Client: One leucine stands out on my target, the textilotoxin C chain, an acidic phospholipase A2 homolog from Pseudonaja textilis: the first and third helices of my 63-residue minibinder converge on it.

Target: NLIQFSNMIKCTIPGSQPLLDYANYGCYCGPGNNGTPVDDVDRCCQAHDECYDEASNHGCYPELTLYDYYCDTGVPYCKARTQCQVFVCGCDLAVAKCLAGATYNDENKNINTGERCQ

Starting binder: MTLGEGVEELSEIVRIYKPQGFDAAKRQIEALLEEFKRENDDQEDIMMAAYIAEVLIARLAKQ

A model of the two together, with the target as the first chain:
Amino acid sequence: NLIQFSNMIKCTIPGSQPLLDYANYGCYCGPGNNGTPVDDVDRCCQAHDECYDEASNHGCYPELTLYDYYCDTGVPYCKARTQCQVFVCGCDLAVAKCLAGATYNDENKNINTGERCQ
Amino acid sequence: MTLGEGVEELSEIVRIYKPQGFDAAKRQIEALLEEFKRENDDQEDIMMAAYIAEVLIARLAKQ
């Protein structure tokens, strides 16, 4: 679920505050899902949105799916058992790694999505 | 209630109210969020709960 997703980002990016850093960033980080991604962080979030859409198409509720995971020296590891848990934890793991490798651009935080994400 | 218990209740709300339509589910999600805000003083938990509600409502609106 999104609680565990937030903690997984803290695993790959120690010192991050995922709600403050990524909840409203670009066009795809947060509730938005339209337009051209504004940078690599936003592309990570777009891929995550697509991954969650695929999980939903198979009957999962990715925002609510409780899975097991742990953090080992900055590397998150999924311990999921059901098909939905495996898929959703995989989505979260992939984006947590993606975000760790992307340059964060403060100017893309809290953009006007109505104007810029068409 | 705890943040984890709230997410479990959201799962039940979606199961029960999504078949009744998006507006019914949305109203119940918002009601649970308001109950959580009244029962909790931890601002990080309240922010997480509000974020979860917002993104879940957005996903349900697309279905």

Consultant: That is target Leu64. Binder helix 3 also covers a hydrophobic patch of target Leu2, Ile3, Leu19 and Leu20, and reaches the acidic Asp53 and Glu63. All structures and binding changes here are computed predictions, not observations. Each round is compared with the parent sequence, meaning the best design so far.

Client: In binder helix 1, Val7 rests against target Asn1, Ile3 and Leu64, while binder Ser11 grazes Leu64. Is the Val7→Arg/Ser11→Arg variant predicted to bind more strongly?

Consultant: No, it is predicted to bind far more weakly, with no reliable bound arrangement. Long, charged side chains probably suit this hydrophobic surface poorly, though neither mutation can be blamed individually.

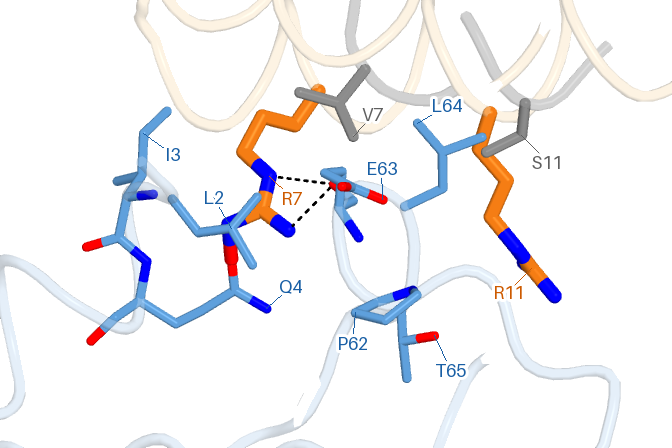
Val7→Arg/Ser11→Arg, with old side chains gray, new ones orange and target residues, including Ile3 and Leu64, blue. In every panel, a dashed line is a polar contact in that particular model; the text counts only contacts that most of the models share.

Client: Binder Leu3, in helix 1, touches target Ile3, and binder Ile52, in helix 3, meets target Leu2 and Ile3. What's the verdict on Leu3→Pro/Ile52→Leu?

Consultant: Unfavorable: much weaker predicted binding, and no dependable placement. Proline may disturb the start of the helix, or leucine may fit the patch less well than isoleucine.

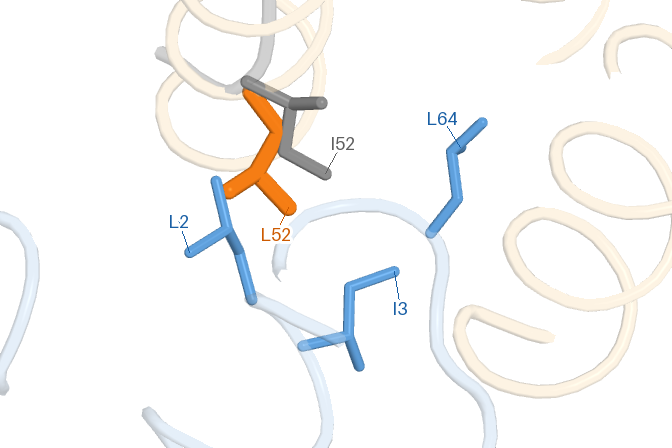
Ile52→Leu beside target Leu2, Ile3 and Leu64.

Client: Arg59, in binder helix 3, forms salt bridges with target Asp53 and Glu63 and lies against Tyr52 and Pro62. Is binding diminished by Arg59→His?

Consultant: No, it is predicted to be enhanced, and the mutation is carried forward. Histidine hydrogen-bonds to target Ser56 and Glu63 and leans on Tyr61. Binder Val55 also gains contact with target Leu2, and binder Leu56 with target Glu63. A compact polar ring may let the helix seat better, outweighing the lost salt bridges.

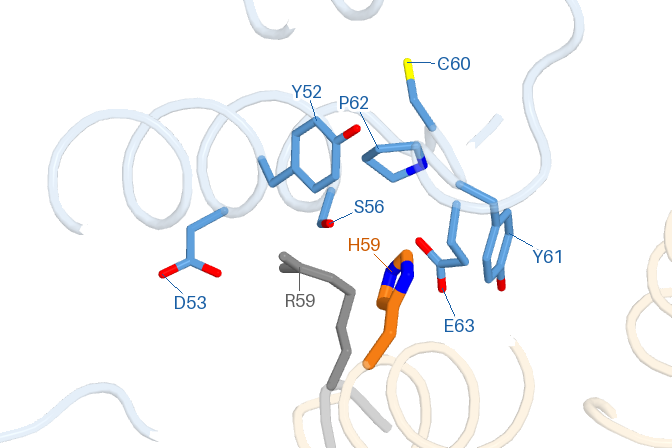
Arg59→His among target Asp53, Ser56, Tyr61 and Glu63.

Client: Binder Leu3 now only brushes target Ile3. If the binder carried Leu3→Gln, would binding get stronger?

Consultant: No, it is expected to weaken sharply, leaving the complex poorly defined. So light a contact doesn't explain so large a loss.

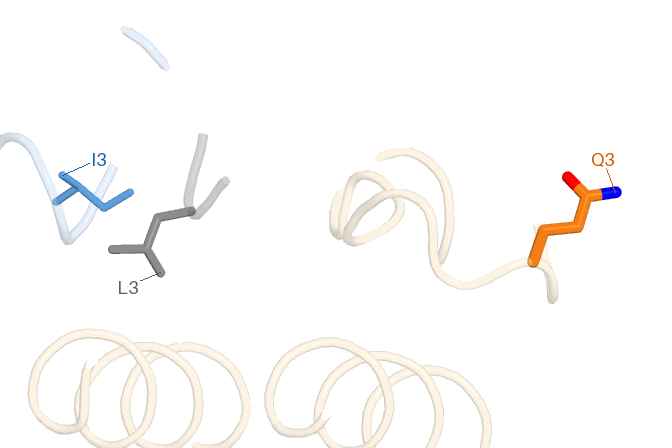
Leu3→Gln near target Ile3, overlaid on the parent's pose.

Client: Binder Val7 still sits against target Leu64. Is changing it along with Leu3, as Leu3→Gln/Val7→Thr, an upgrade?

Consultant: No, a large predicted downgrade, without a trustworthy pose. Both mutations add polarity beside hydrophobic target residues, but glutamine is damaging alone, so threonine's share is unclear.

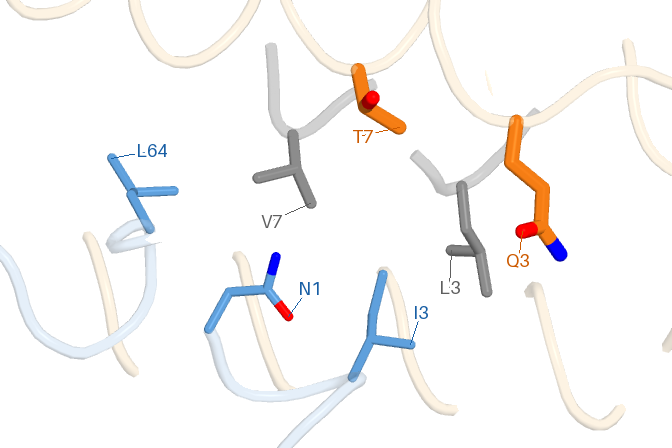
Leu3→Gln/Val7→Thr on the parent's pose, with target Asn1, Ile3 and Leu64.

Client: Does Val7→Thr alone, at that contact with target Leu64, leave affinity intact?

Consultant: No, computed affinity drops steeply, and the binder's position becomes uncertain. Threonine is shaped like valine but trades a methyl for a hydroxyl, which may be costly to bury in this parent sequence.

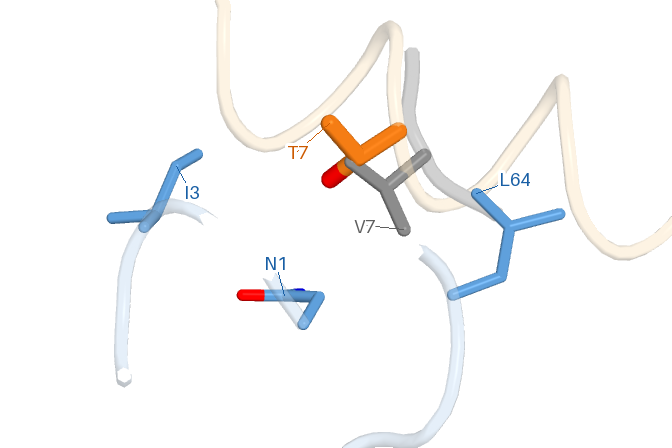
Val7→Thr beside target Asn1, Ile3 and Leu64.

Client: Lys18, in binder helix 1, just reaches target Tyr61. Is the Lys18→His variant predicted to bind more strongly?

Consultant: No, it is predicted to bind more weakly, and no clear interface emerges. Histidine may lack the reach or charge useful here, though the faint original contact is thin evidence.

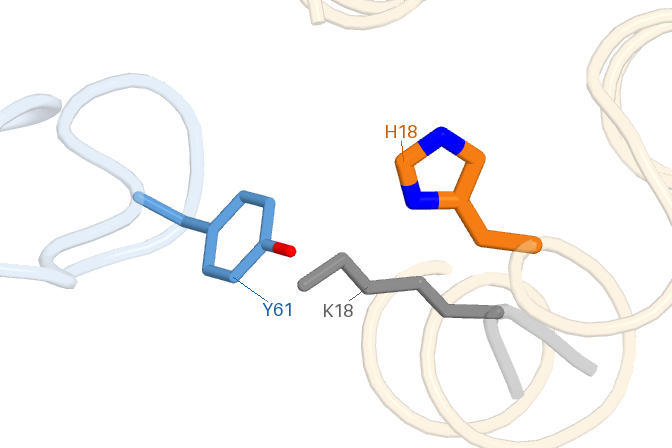
Lys18→His next to target Tyr61.

Client: What's the verdict on Lys18→Ile/Ile52→Gly, which changes that lysine and the binder isoleucine lying on target Leu2 and Ile3?

Consultant: Unfavorable: far weaker modelled binding, with no settled pose. Glycine removes a side chain from the hydrophobic patch and may loosen helix 3, but losing the lysine could also contribute.

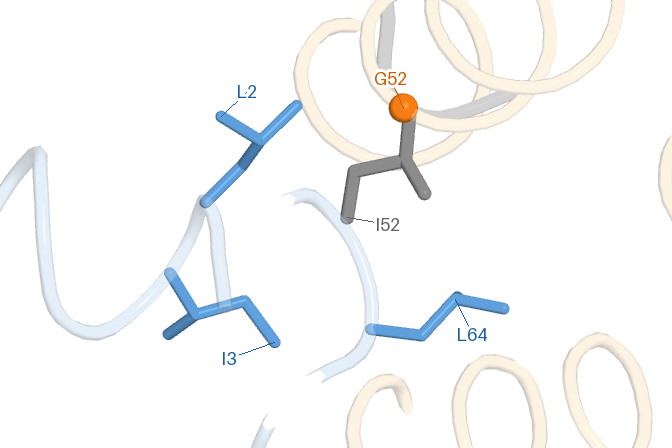
Ile52→Gly on the parent's pose, with target Leu2, Ile3 and Leu64.

Client: Glu35, in binder helix 2, has no consistent target contact, while binder Leu3 skims target Ile3. Is binding diminished by Leu3→Gln/Glu35→Arg?

Consultant: Yes, greatly diminished in the prediction, which offers no credible complex. The charge reversal doesn't rescue the glutamine, and its own effect is unknown.

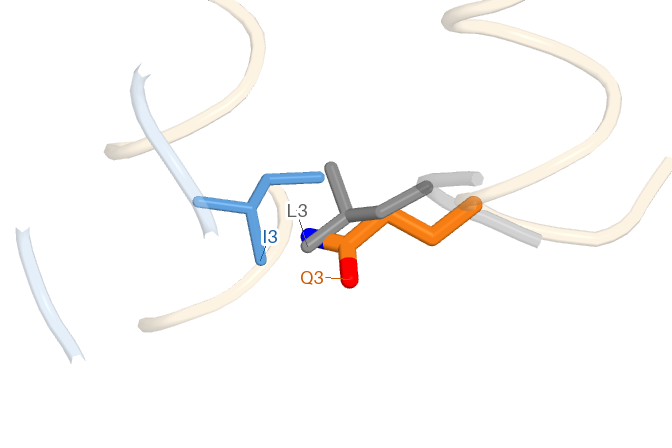
Leu3→Gln superimposed on the parent's pose beside target Ile3.

Client: Leu32, also in binder helix 2, makes no lasting contact with the target either. Would Leu32→Ala strengthen binding?

Consultant: No, predicted binding would weaken greatly, and the placement becomes unreliable. Target contacts don't explain this. The leucine may support the binder's core, holding the binding helices in place.

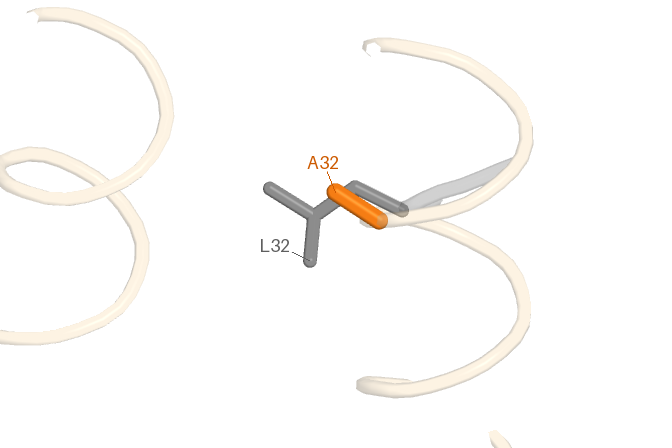
Leu32→Ala, with no target residue close enough to draw.

Client: Is Leu3→Gln/Leu32→Ala an upgrade, replacing both that leucine and the one near target Ile3?

Consultant: No, a severe computed downgrade, again lacking a firm pose. Each mutation is unfavorable alone, and nothing suggests that they compensate for each other.

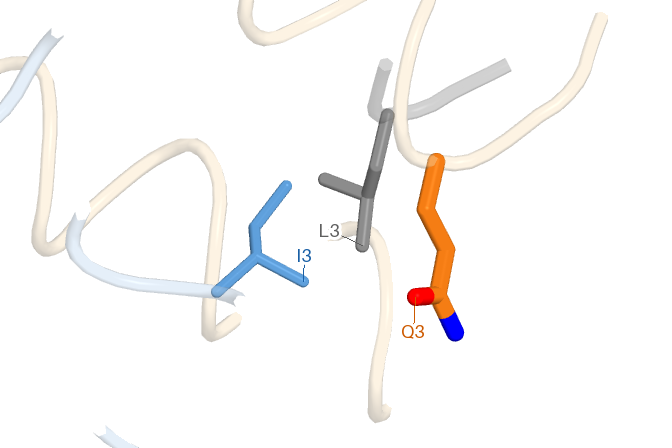
Leu3→Gln and target Ile3, shown on the parent's pose.

Client: Met47, in binder helix 3, lies across target Leu19 and Leu20, and binder Leu3 retains its glancing contact. Does Leu3→Ile/Met47→Leu leave affinity intact?

Consultant: No, predicted affinity falls heavily, with no convincing interface. Both replacements remain hydrophobic, so shape may be the problem, but this round cannot say at which position.

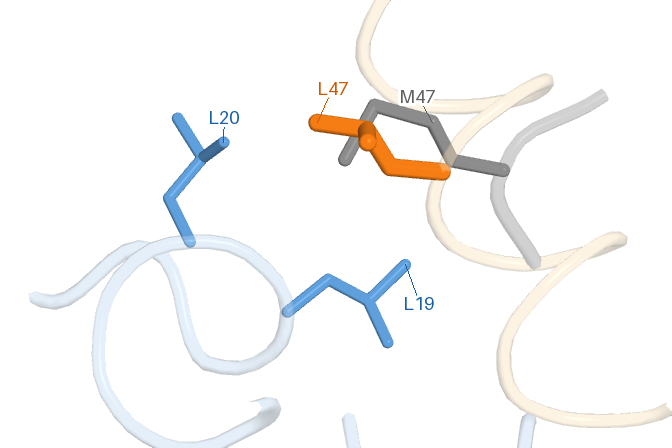
Met47→Leu beside target Leu19 and Leu20.

Client: Val7→Ser/Lys18→Ile changes the binder valine against target Leu64 and the lysine at the edge of target Tyr61. Is that variant predicted to bind more strongly?

Consultant: No, it is predicted to bind far more weakly, and where it would sit is unclear. Serine is smaller and more polar than valine, so it probably covers target Leu64 poorly, though the isoleucine may share the blame.

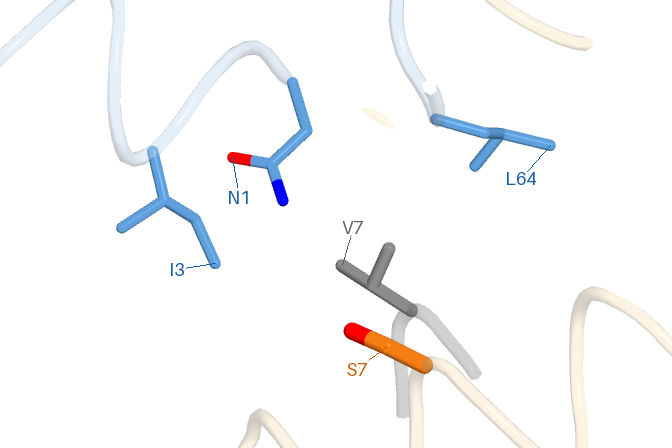
Val7→Ser laid onto the parent's pose, near target Asn1, Ile3 and Leu64.

Client: In binder helix 3, Val55 touches target Leu2 and Glu63, while Ala58 has no regular partner on the target. What's the verdict on Val55→Gly/Ala58→Asn?

Consultant: Favorable: far stronger predicted binding, and both mutations join the parent sequence. Binder Gly55 only grazes target Glu63, and Asn58 finds no lasting partner. Binder Val7 gains contact with target Leu66 and binder Val14 with target Leu64, while binder Ile52 loses target Ile3. Removing valine's bulk may let helix 1 settle closer to the target, although neither mutation is tested alone.

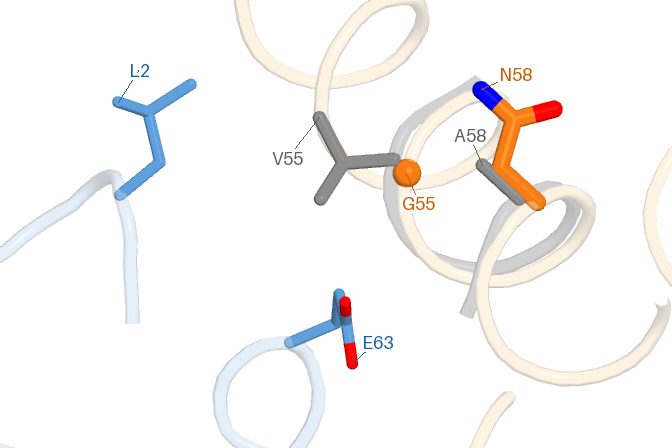
Val55→Gly/Ala58→Asn with target Leu2 and Glu63.

Client: Binder Val7 now nestles against both target Leu64 and Leu66. Is binding diminished by Val7→Thr in this parent sequence?

Consultant: Yes, modelled binding is greatly diminished, and the complex loses its definition. As before, the hydroxyl may not earn back the cost of sitting beside leucine in this particular setting.

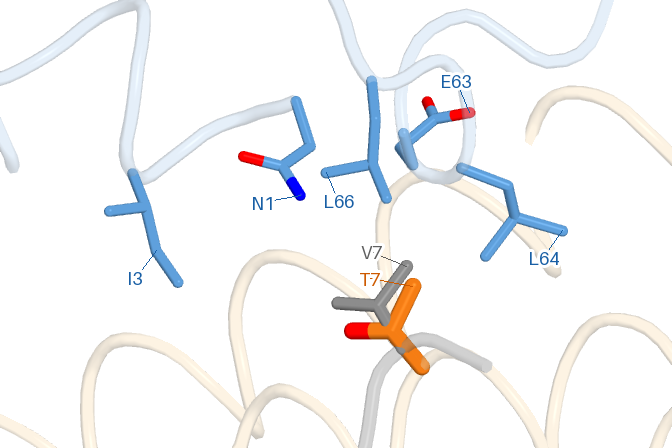
Val7→Thr among target Asn1, Ile3, Leu64 and Leu66.

Client: Suppose the same valine changes together with binder Met47, which spans target Leu19 and Leu20. If the binder carried Val7→Thr/Met47→Leu, would binding get stronger?

Consultant: Yes, it is expected to get stronger, and both mutations are carried forward. Binder Thr7 keeps the contacts with target Leu64 and Leu66 and adds a hydrogen bond to target Asn1, while binder Leu47 rests on target Leu19 alone. Since threonine by itself fares so badly in the same parent sequence, Met47→Leu is what turns the result around. It may shift the binder enough for the hydroxyl to find a partner, but the contacts don't show how, or whether it would help without threonine.

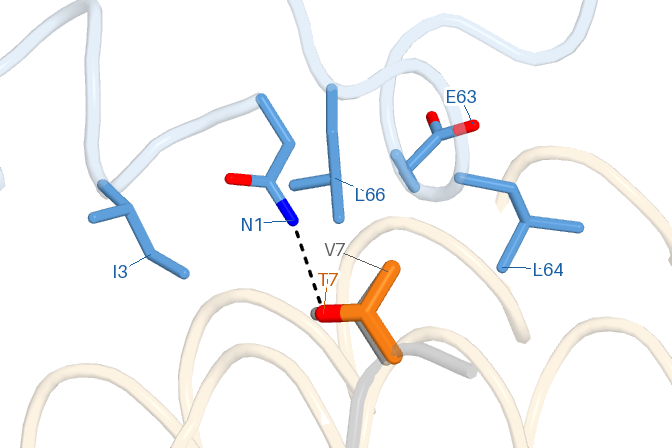
Val7→Thr in the Val7→Thr/Met47→Leu variant, beside target Asn1, Leu64 and Leu66.

Client: Binder Gly55, in helix 3, makes only slight contact with target Glu63. Is Gly55→Ser an upgrade?

Consultant: No, a large predicted downgrade. Serine presses against target Glu63 and even hydrogen-bonds to it, so the added contacts don't account for the loss. Even a small side chain may hold the helix away from the target, which would also fit the gain in the round that removes valine here.

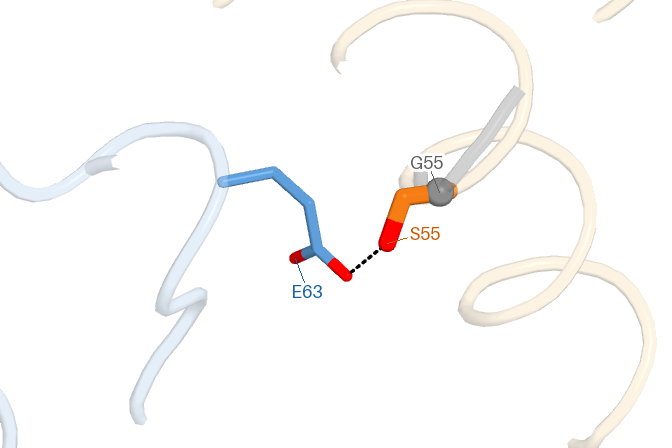
Gly55→Ser next to target Glu63.

Client: Binder Ser11 lightly meets target Leu64, and binder Leu47 lies on target Leu19. Does Ser11→Glu/Leu47→Val leave affinity intact?

Consultant: No, computed affinity drops sharply, and no bound position can be trusted. Glutamate brings a charge near a hydrophobic residue, and valine may be too short to reach target Leu19. Either could be responsible.

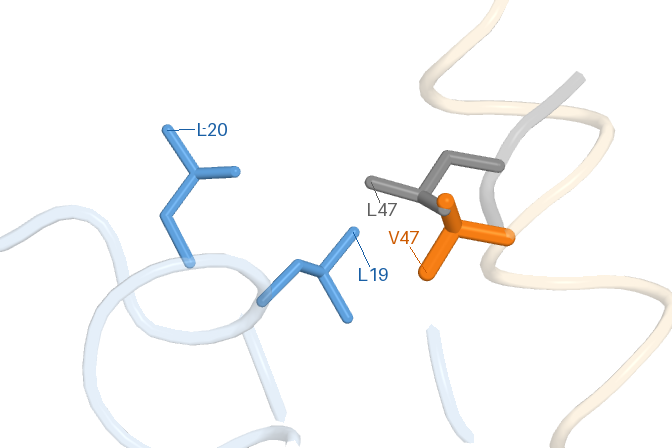
Leu47→Val beside target Leu19 and Leu20.

Client: Which design comes out best overall?

Consultant: The one carrying Val7→Thr/Met47→Leu/Val55→Gly/Ala58→Asn/Arg59→His. It is predicted to bind far more strongly than the starting binder, and its interface is modelled with confidence.

Final binder: MTLGEGTEELSEIVRIYKPQGFDAAKRQIEALLEEFKRENDDQEDILMAAYIAEGLINHLAKQ

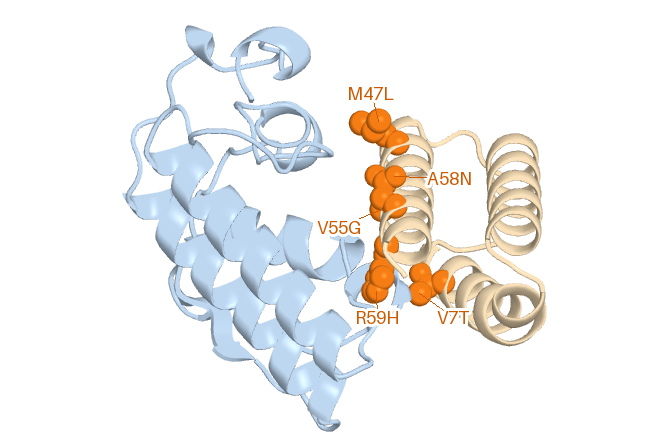
The whole final complex, with the target pale blue, the binder pale orange and the side chains that differ from the start as orange spheres.

Client: So what does this target want from a binder?

Consultant: The predictions favor hydrophobic cover for two surfaces. Binder Leu10, Val14 and Leu56 gather around target Leu64, while binder Leu3, Leu47, Met48, Tyr51 and Ile52 spread over target Leu2, Ile3, Leu19 and Ala23. Binder position 7 suits a small, branched side chain against target Leu64 and Leu66. Threonine there adds a hydrogen bond to target Asn1, but is favored only alongside binder Leu47.

Polar contacts frame those surfaces. Binder His59, preferred over arginine, hydrogen-bonds to target Ser56 and Glu63, and binder Lys18 and Gln63 do the same with target Tyr61. Salt bridges join binder Glu44 to target Lys10 and binder Lys62 to target Asp53. Facing target Glu63, the predictions favor glycine at binder position 55, tested only in company with Asn58.

They argue against serine at binder position 55, and against replacing binder Leu3, Lys18 or Leu32, however little those seem to touch the target. Variants that put charges at binder positions 7 and 11, replace Ile52 or shorten Leu47 also fare badly, though that evidence comes only from paired mutations.